# Substitutions in a minibinder directed at a Sulfurimonas DsrE family protein

The starting design was a 64-residue minibinder with three helices joined by loops. The prediction did not settle on how it sat against its target, a DsrE family protein from Sulfurimonas. All structures and shifts in binding described here were calculated from modelled interfaces, not measured.

Target sequence: MNNISKLIGAMFITMLLAFNLQADESKRLLISLSSGNFKASGSGVAIANAMQDAGVKTVVFINSNSVKYALKNGNQEKFGPTNTSIKDMLSSLVKKGGAVVVCGMNAKFQEVKAKDVVKGVKIIGGEQAYGALFAPNTQTLSF

Starting design: MDLDEFLKLIAEALVKSGILSPEDIEGVDEAMKKMADKNKDKNRNNITGEEFEEFLEEVKKKKQ

Each design was built from, and compared with, the current lead, initially the starting design. Substitutions always refer to the binder.

## Design 1

M1R+I47S came out behind in the prediction. Two hydrophobic loop residues became polar, one of them charged. Neither version docked reliably, so contacts could not explain the loss.

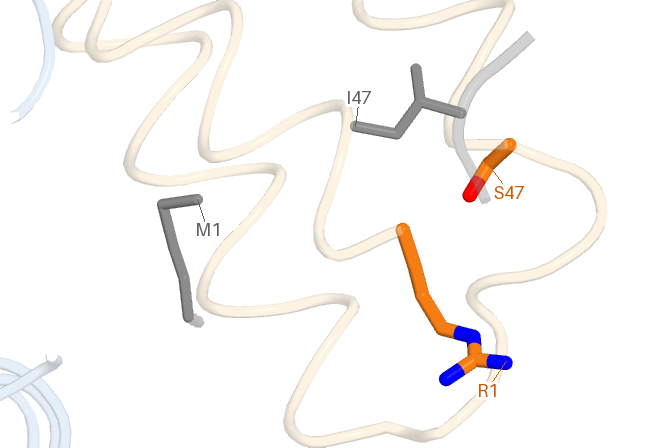
M1R and I47S, with the old binder laid onto the new pose, old side chains gray, new ones orange, and no target residue (otherwise blue) near enough to draw. Only one of the repeated predictions is pictured each time, with dashes for its possible hydrogen bonds; a bond that most other predictions lack is treated as absent in the text.

## Design 2

The calculation rated I10M+E53M about level with the start. Methionine replaced a branched side chain in helix 1 and an acidic one in helix 3, but the binder's placement stayed uncertain.

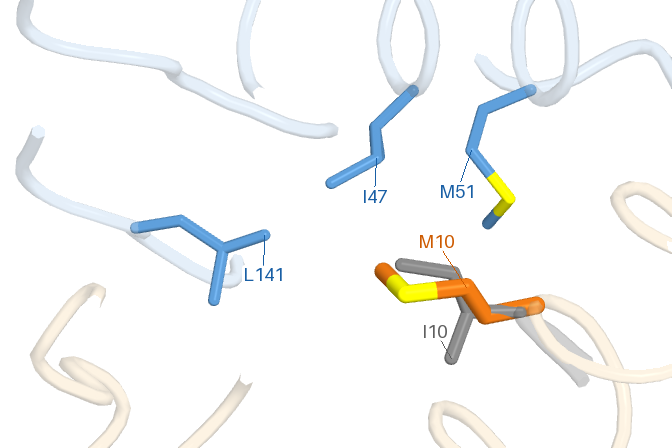
I10M with target Ile47, Met51 and Leu141.

## Design 3

E5D+L9N+A13P made little difference to the prediction. All three lay in helix 1, and proline usually disrupts a helix. With no defined interface to lose, the tie said little about tolerance at these positions.

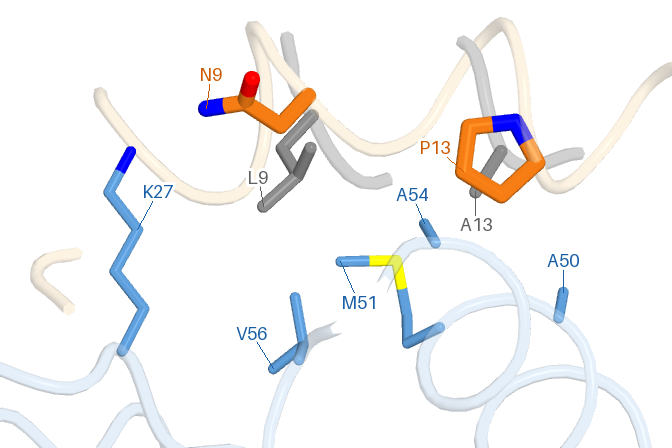
A13P and L9N with target Lys27, Ala50, Met51, Ala54 and Val56.

## Design 4

M1Q+E5D was neither favored nor disfavored. The first residue became polar and the acid in helix 1 was shortened, leaving the docking unresolved.

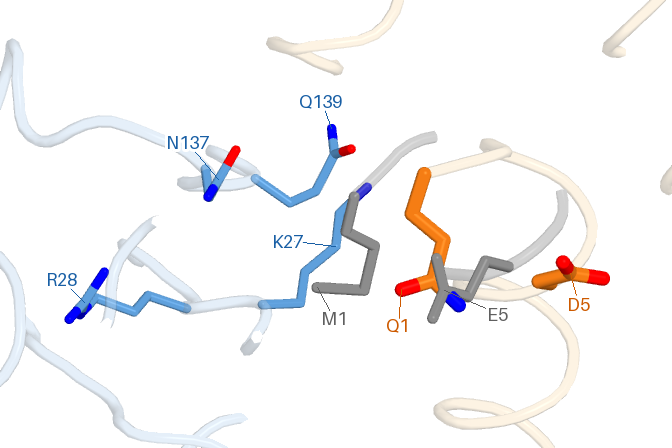
M1Q and E5D with target Lys27, Arg28, Asn137 and Gln139.

## Design 5

The calculation disfavored N46D+T48I, which added a negative charge and removed a hydroxyl in the loop before helix 3. There were no dependable contacts before or after to show why.

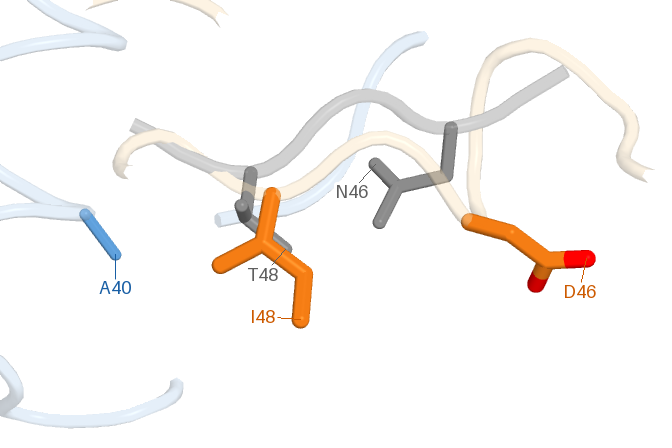
N46D and T48I near target Ala40, with the old binder laid onto the new pose.

## Design 6

N45L+N46R came out about even in the prediction. Previously unplaced, this loop now grazed a target strand, with binder Leu45 near target Gln139 and Thr140, and binder Arg46 near Thr140. These glancing contacts brought no gain, and the starting design remained the current lead.

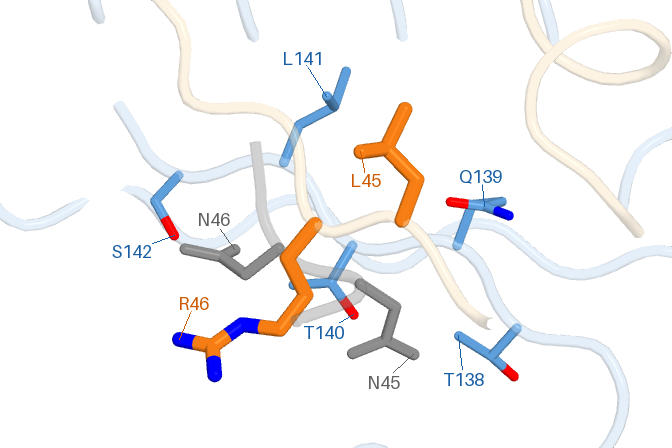
N45L and N46R with target Thr138, Gln139, Thr140, Leu141 and Ser142.

## Design 7

F6L+I47R fell behind in the prediction. It shrank a hydrophobic residue in helix 1 and charged a loop position, without yielding a trustworthy placement. As in design 1, binder Ile47 had been replaced, though again not alone.

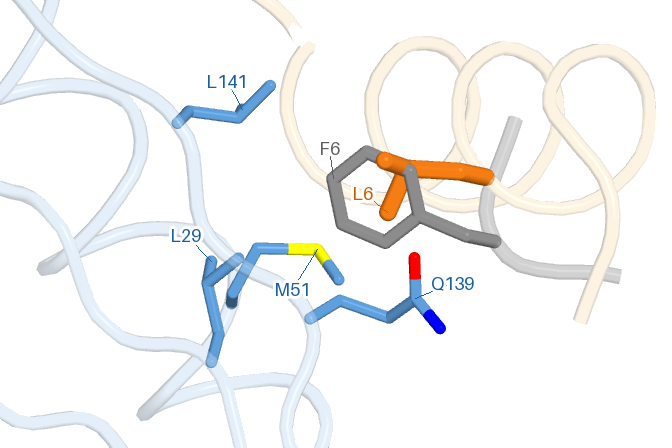
F6L with target Leu29, Met51, Gln139 and Leu141.

## Design 8

F6M+N39V was favored by the calculation and became the current lead. The binder now had a defined position, with Met6 in helix 1 resting against target Leu29 and Gln139. Binder Val39, in helix 2, made no lasting contact. Flexible methionine may have fitted the target's strands better than a rigid ring, although valine could have contributed through the binder's fold.

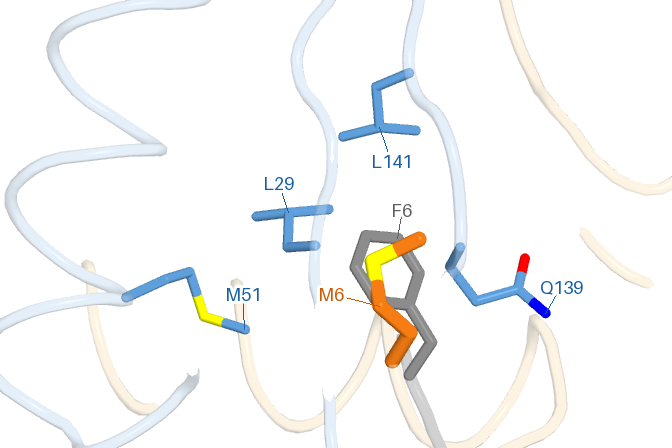
F6M with target Leu29, Met51, Gln139 and Leu141.

## Design 9

L9Y+L14K came out far behind in the prediction. In helix 1, binder Leu9 had lain against target Lys27 and Met51, while Leu14 had brushed target Ala50. The docking became uncertain, possibly because a bulky ring and a new charge suited this largely nonpolar patch poorly.

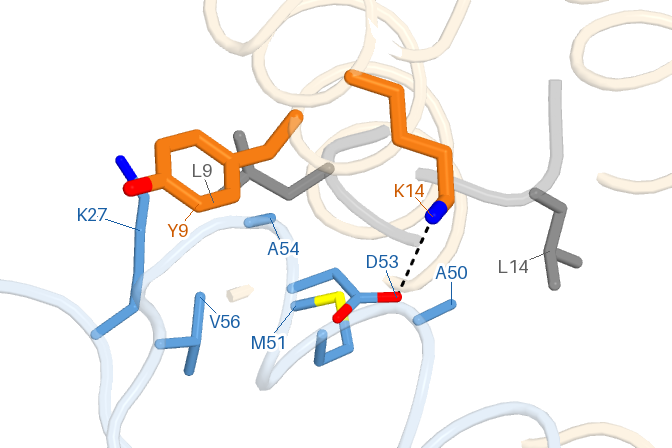
L9Y and L14K with target Lys27, Ala50, Met51, Asp53, Ala54 and Val56.

## Design 10

I19F+E53V was disfavored by the calculation. Binder Ile19, in a loop, had leaned on target Thr82, and binder Glu53 had skimmed target Lys39, Ala40 and Ser43. No reliable placement survived. Either crowding at Thr82 or the loss of a polar group could have been responsible.

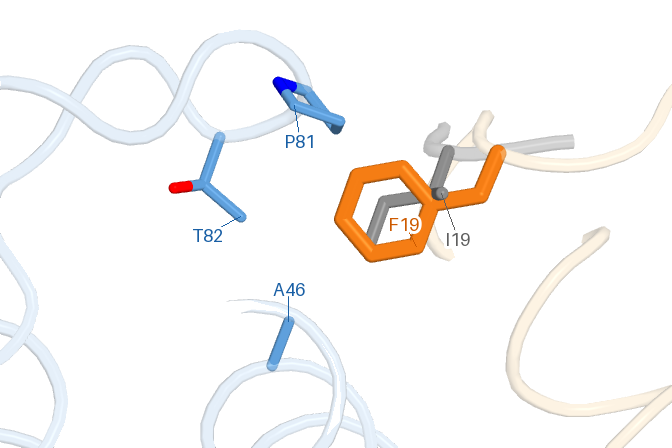
I19F with target Ala46, Pro81 and Thr82.

## Design 11

The prediction put E5Y+I10V behind the current lead. Binder Glu5 had formed a salt bridge with target Lys27, and binder Ile10 had nestled against target Ile47 and Met51. Tyrosine lacks the charge and valine is a carbon smaller, so either could have loosened helix 1 in a complex that no longer docked clearly.

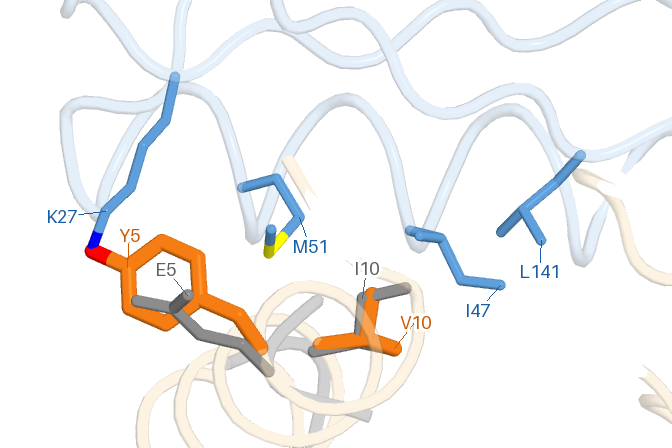
I10V and E5Y with target Lys27, Ile47, Met51 and Leu141, the variant laid onto the earlier design's pose.

## Design 12

With I47E+E53Q, the binder came out behind in the prediction. Binder Ile47 had covered target Leu141 and formed a backbone-to-backbone hydrogen bond with target Ser142, while Glu53 had made only light contact. The placement again became unclear. Glutamate beside Leu141 was a plausible cause, as all three polar replacements of binder Ile47 belonged to disfavored designs, but none was tested alone.

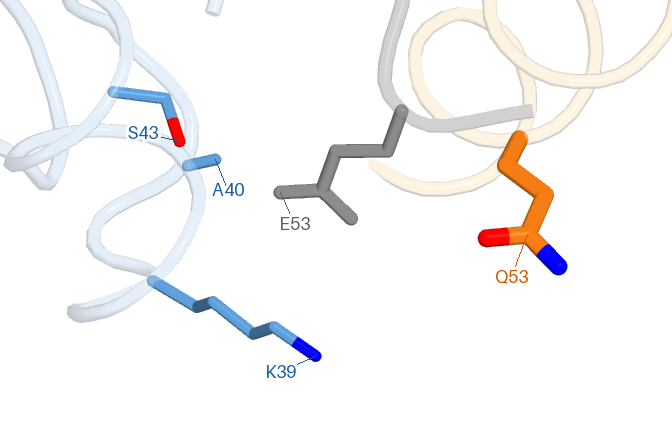
E53Q with target Lys39, Ala40 and Ser43, the variant laid onto the earlier design's pose.

## Design 13

The calculation strongly favored D2T+L3N+F52I, which became the current lead. Binder Asn3, in helix 1, hydrogen-bonded to target Gln139, which leucine had only grazed. Thr2 remained as marginal there as aspartate had been.

In helix 3, binder Phe52 had contacted target Ile47, whereas Ile52 met target Leu141. Binder Met6 also lost its contact with target Leu29. The new amide pairing and aliphatic packing probably suited the strand, though their contributions could not be separated.

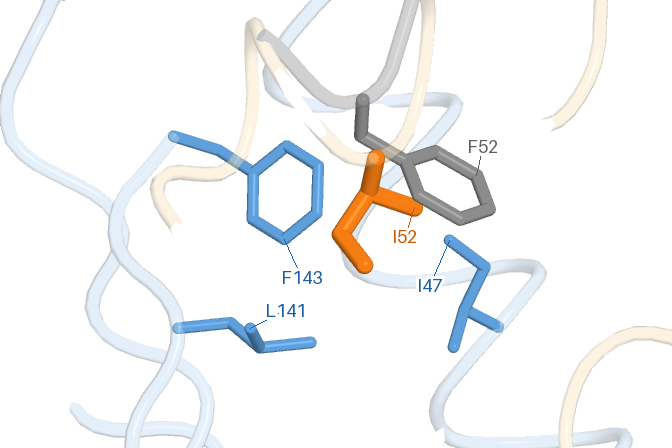
F52I with target Ile47, Leu141 and Phe143.

## Design 14

N46Y+K61E came out ahead in the prediction and was carried forward. Neither the loop position nor the helix 3 position engaged the target consistently, before or after, so contacts did not account for the gain.

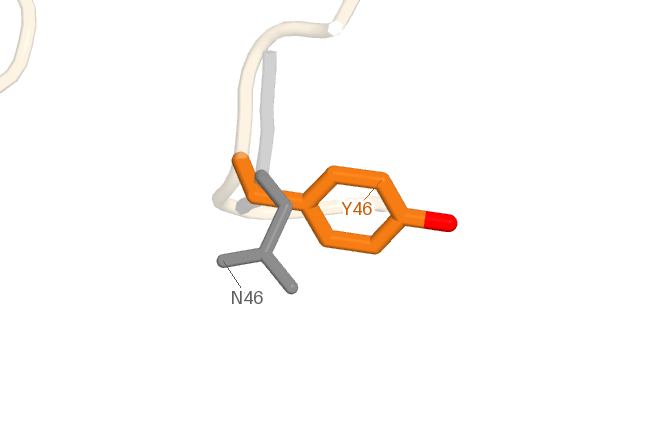
N46Y, with no target residue near enough to draw.

## Design 15

V59L+K60R was favored by the calculation and became the current lead. Both helix 3 positions remained outside the interface, but binder Glu53 gained a hydrogen bond to target Ser43. Leucine suits helices better than valine does, so the pair may have helped indirectly by steadying helix 3.

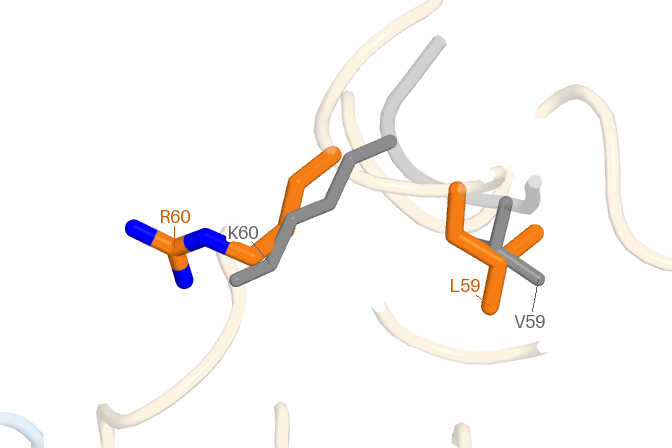
V59L and K60R, with no target residue near enough to draw.

## Design 16

M1Y+G49F+E53D was heavily disfavored by the calculation. Binder Met1 had lain against target Lys27 and Gln139, with backbone hydrogen bonds to Asn137 and Gln139. Binder Gly49, in helix 3, had bonded backbone to backbone with target Ser142, and binder Glu53 had touched and hydrogen-bonded to target Ser43.

The variant could not be placed reliably. A ring replacing glycine may have obstructed the close backbone approach, and aspartate may have fallen short of Ser43, but no single cause was isolated.

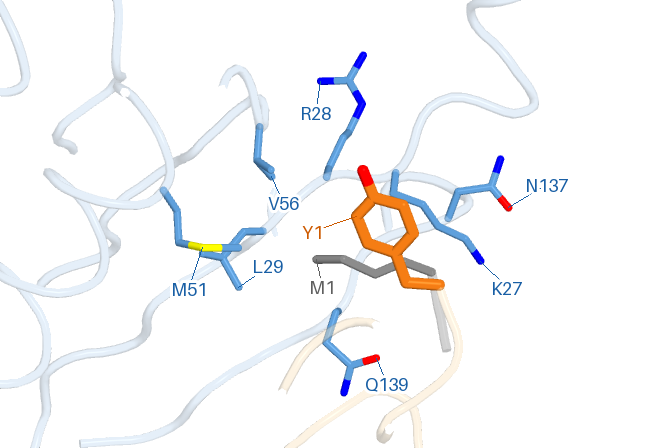
M1Y with target Lys27, Arg28, Leu29, Met51, Val56, Asn137 and Gln139.

## Design 17

The prediction placed N3Q+I19M far behind. Binder Gln3 still touched target Gln139 but lacked asparagine's hydrogen bond, perhaps because the extra carbon misplaced its amide. Binder Met19 reached target Ala46 and Pro81 as well as Thr82, while binder Glu53 stopped packing against target Ser43. Broader contact around the loop evidently did not rescue the pair.

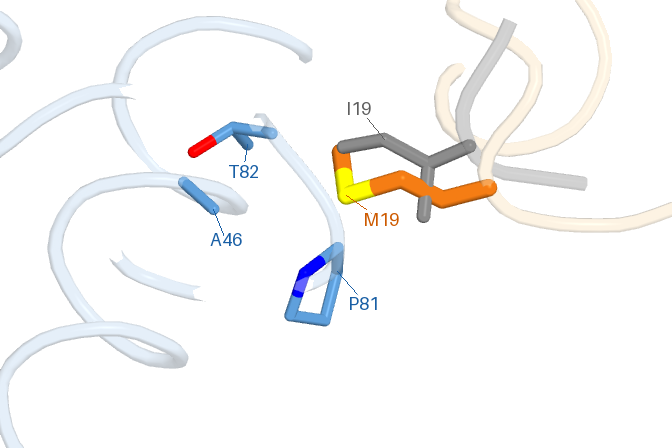
I19M with target Ala46, Pro81 and Thr82.

## Design 18

G27A+K40D came out far behind in the prediction, and the docking became uncertain. Neither helix 2 residue had held onto the target, so contacts offered no explanation. Losing glycine's backbone freedom or reversing a charge might have disturbed the binder's fold.

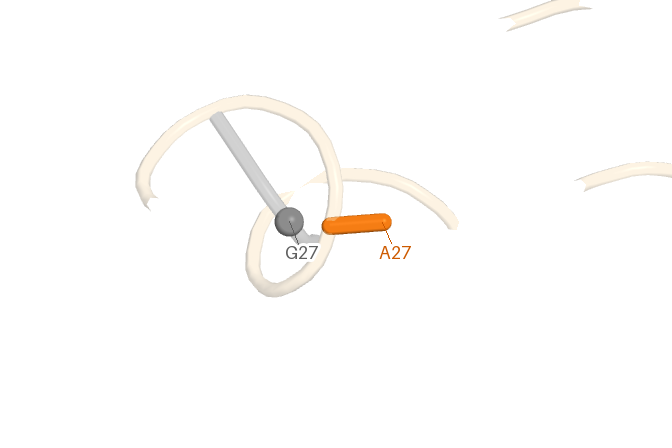
G27A, with the variant laid onto the earlier design's pose and no target residue near enough to draw.

## Best design and the target's preferences

Design 15 was the best overall, carrying D2T+L3N+F6M+N39V+N46Y+F52I+V59L+K60R+K61E. It came out far ahead of the start in the prediction, with a confidently modelled interface.

Final sequence: MTNDEMLKLIAEALVKSGILSPEDIEGVDEAMKKMADKVKDKNRNYITGEEIEEFLEELREKKQ

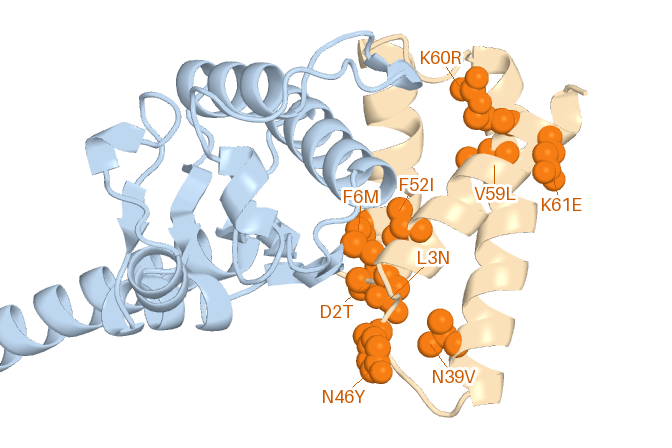
The final complex, with the target pale blue, the binder pale orange, and side chains that differ from the start as orange spheres.

The predictions favored nonaromatic, hydrophobic side chains over much of the interface. Binder Leu9, Ile10 and Ala13 surrounded target Met51, also reaching target Lys27, Ile47 and Ala50, respectively. Binder Met6 and Ile52 shared target Leu141, Met1 lay against target Lys27 and Gln139, and Ile19 met target Thr82.

The favored polar contacts were a short amide at binder position 3 for target Gln139 and glutamate at position 53 for target Ser43. Backbone hydrogen bonds tied binder Met1 to target Asn137 and Gln139, and binder Gly49 to target Ser142, where staying small probably mattered.

The calculations argued against aromatic rings at binder positions 1, 5, 9, 19 and 49, polar residues at 47, lengthening Asn3 or Ile19, and shortening Ile10 or Glu53. They also disfavored L14K and, away from the interface, G27A+K40D. Because every substitution came with others, these remained inferences from combinations.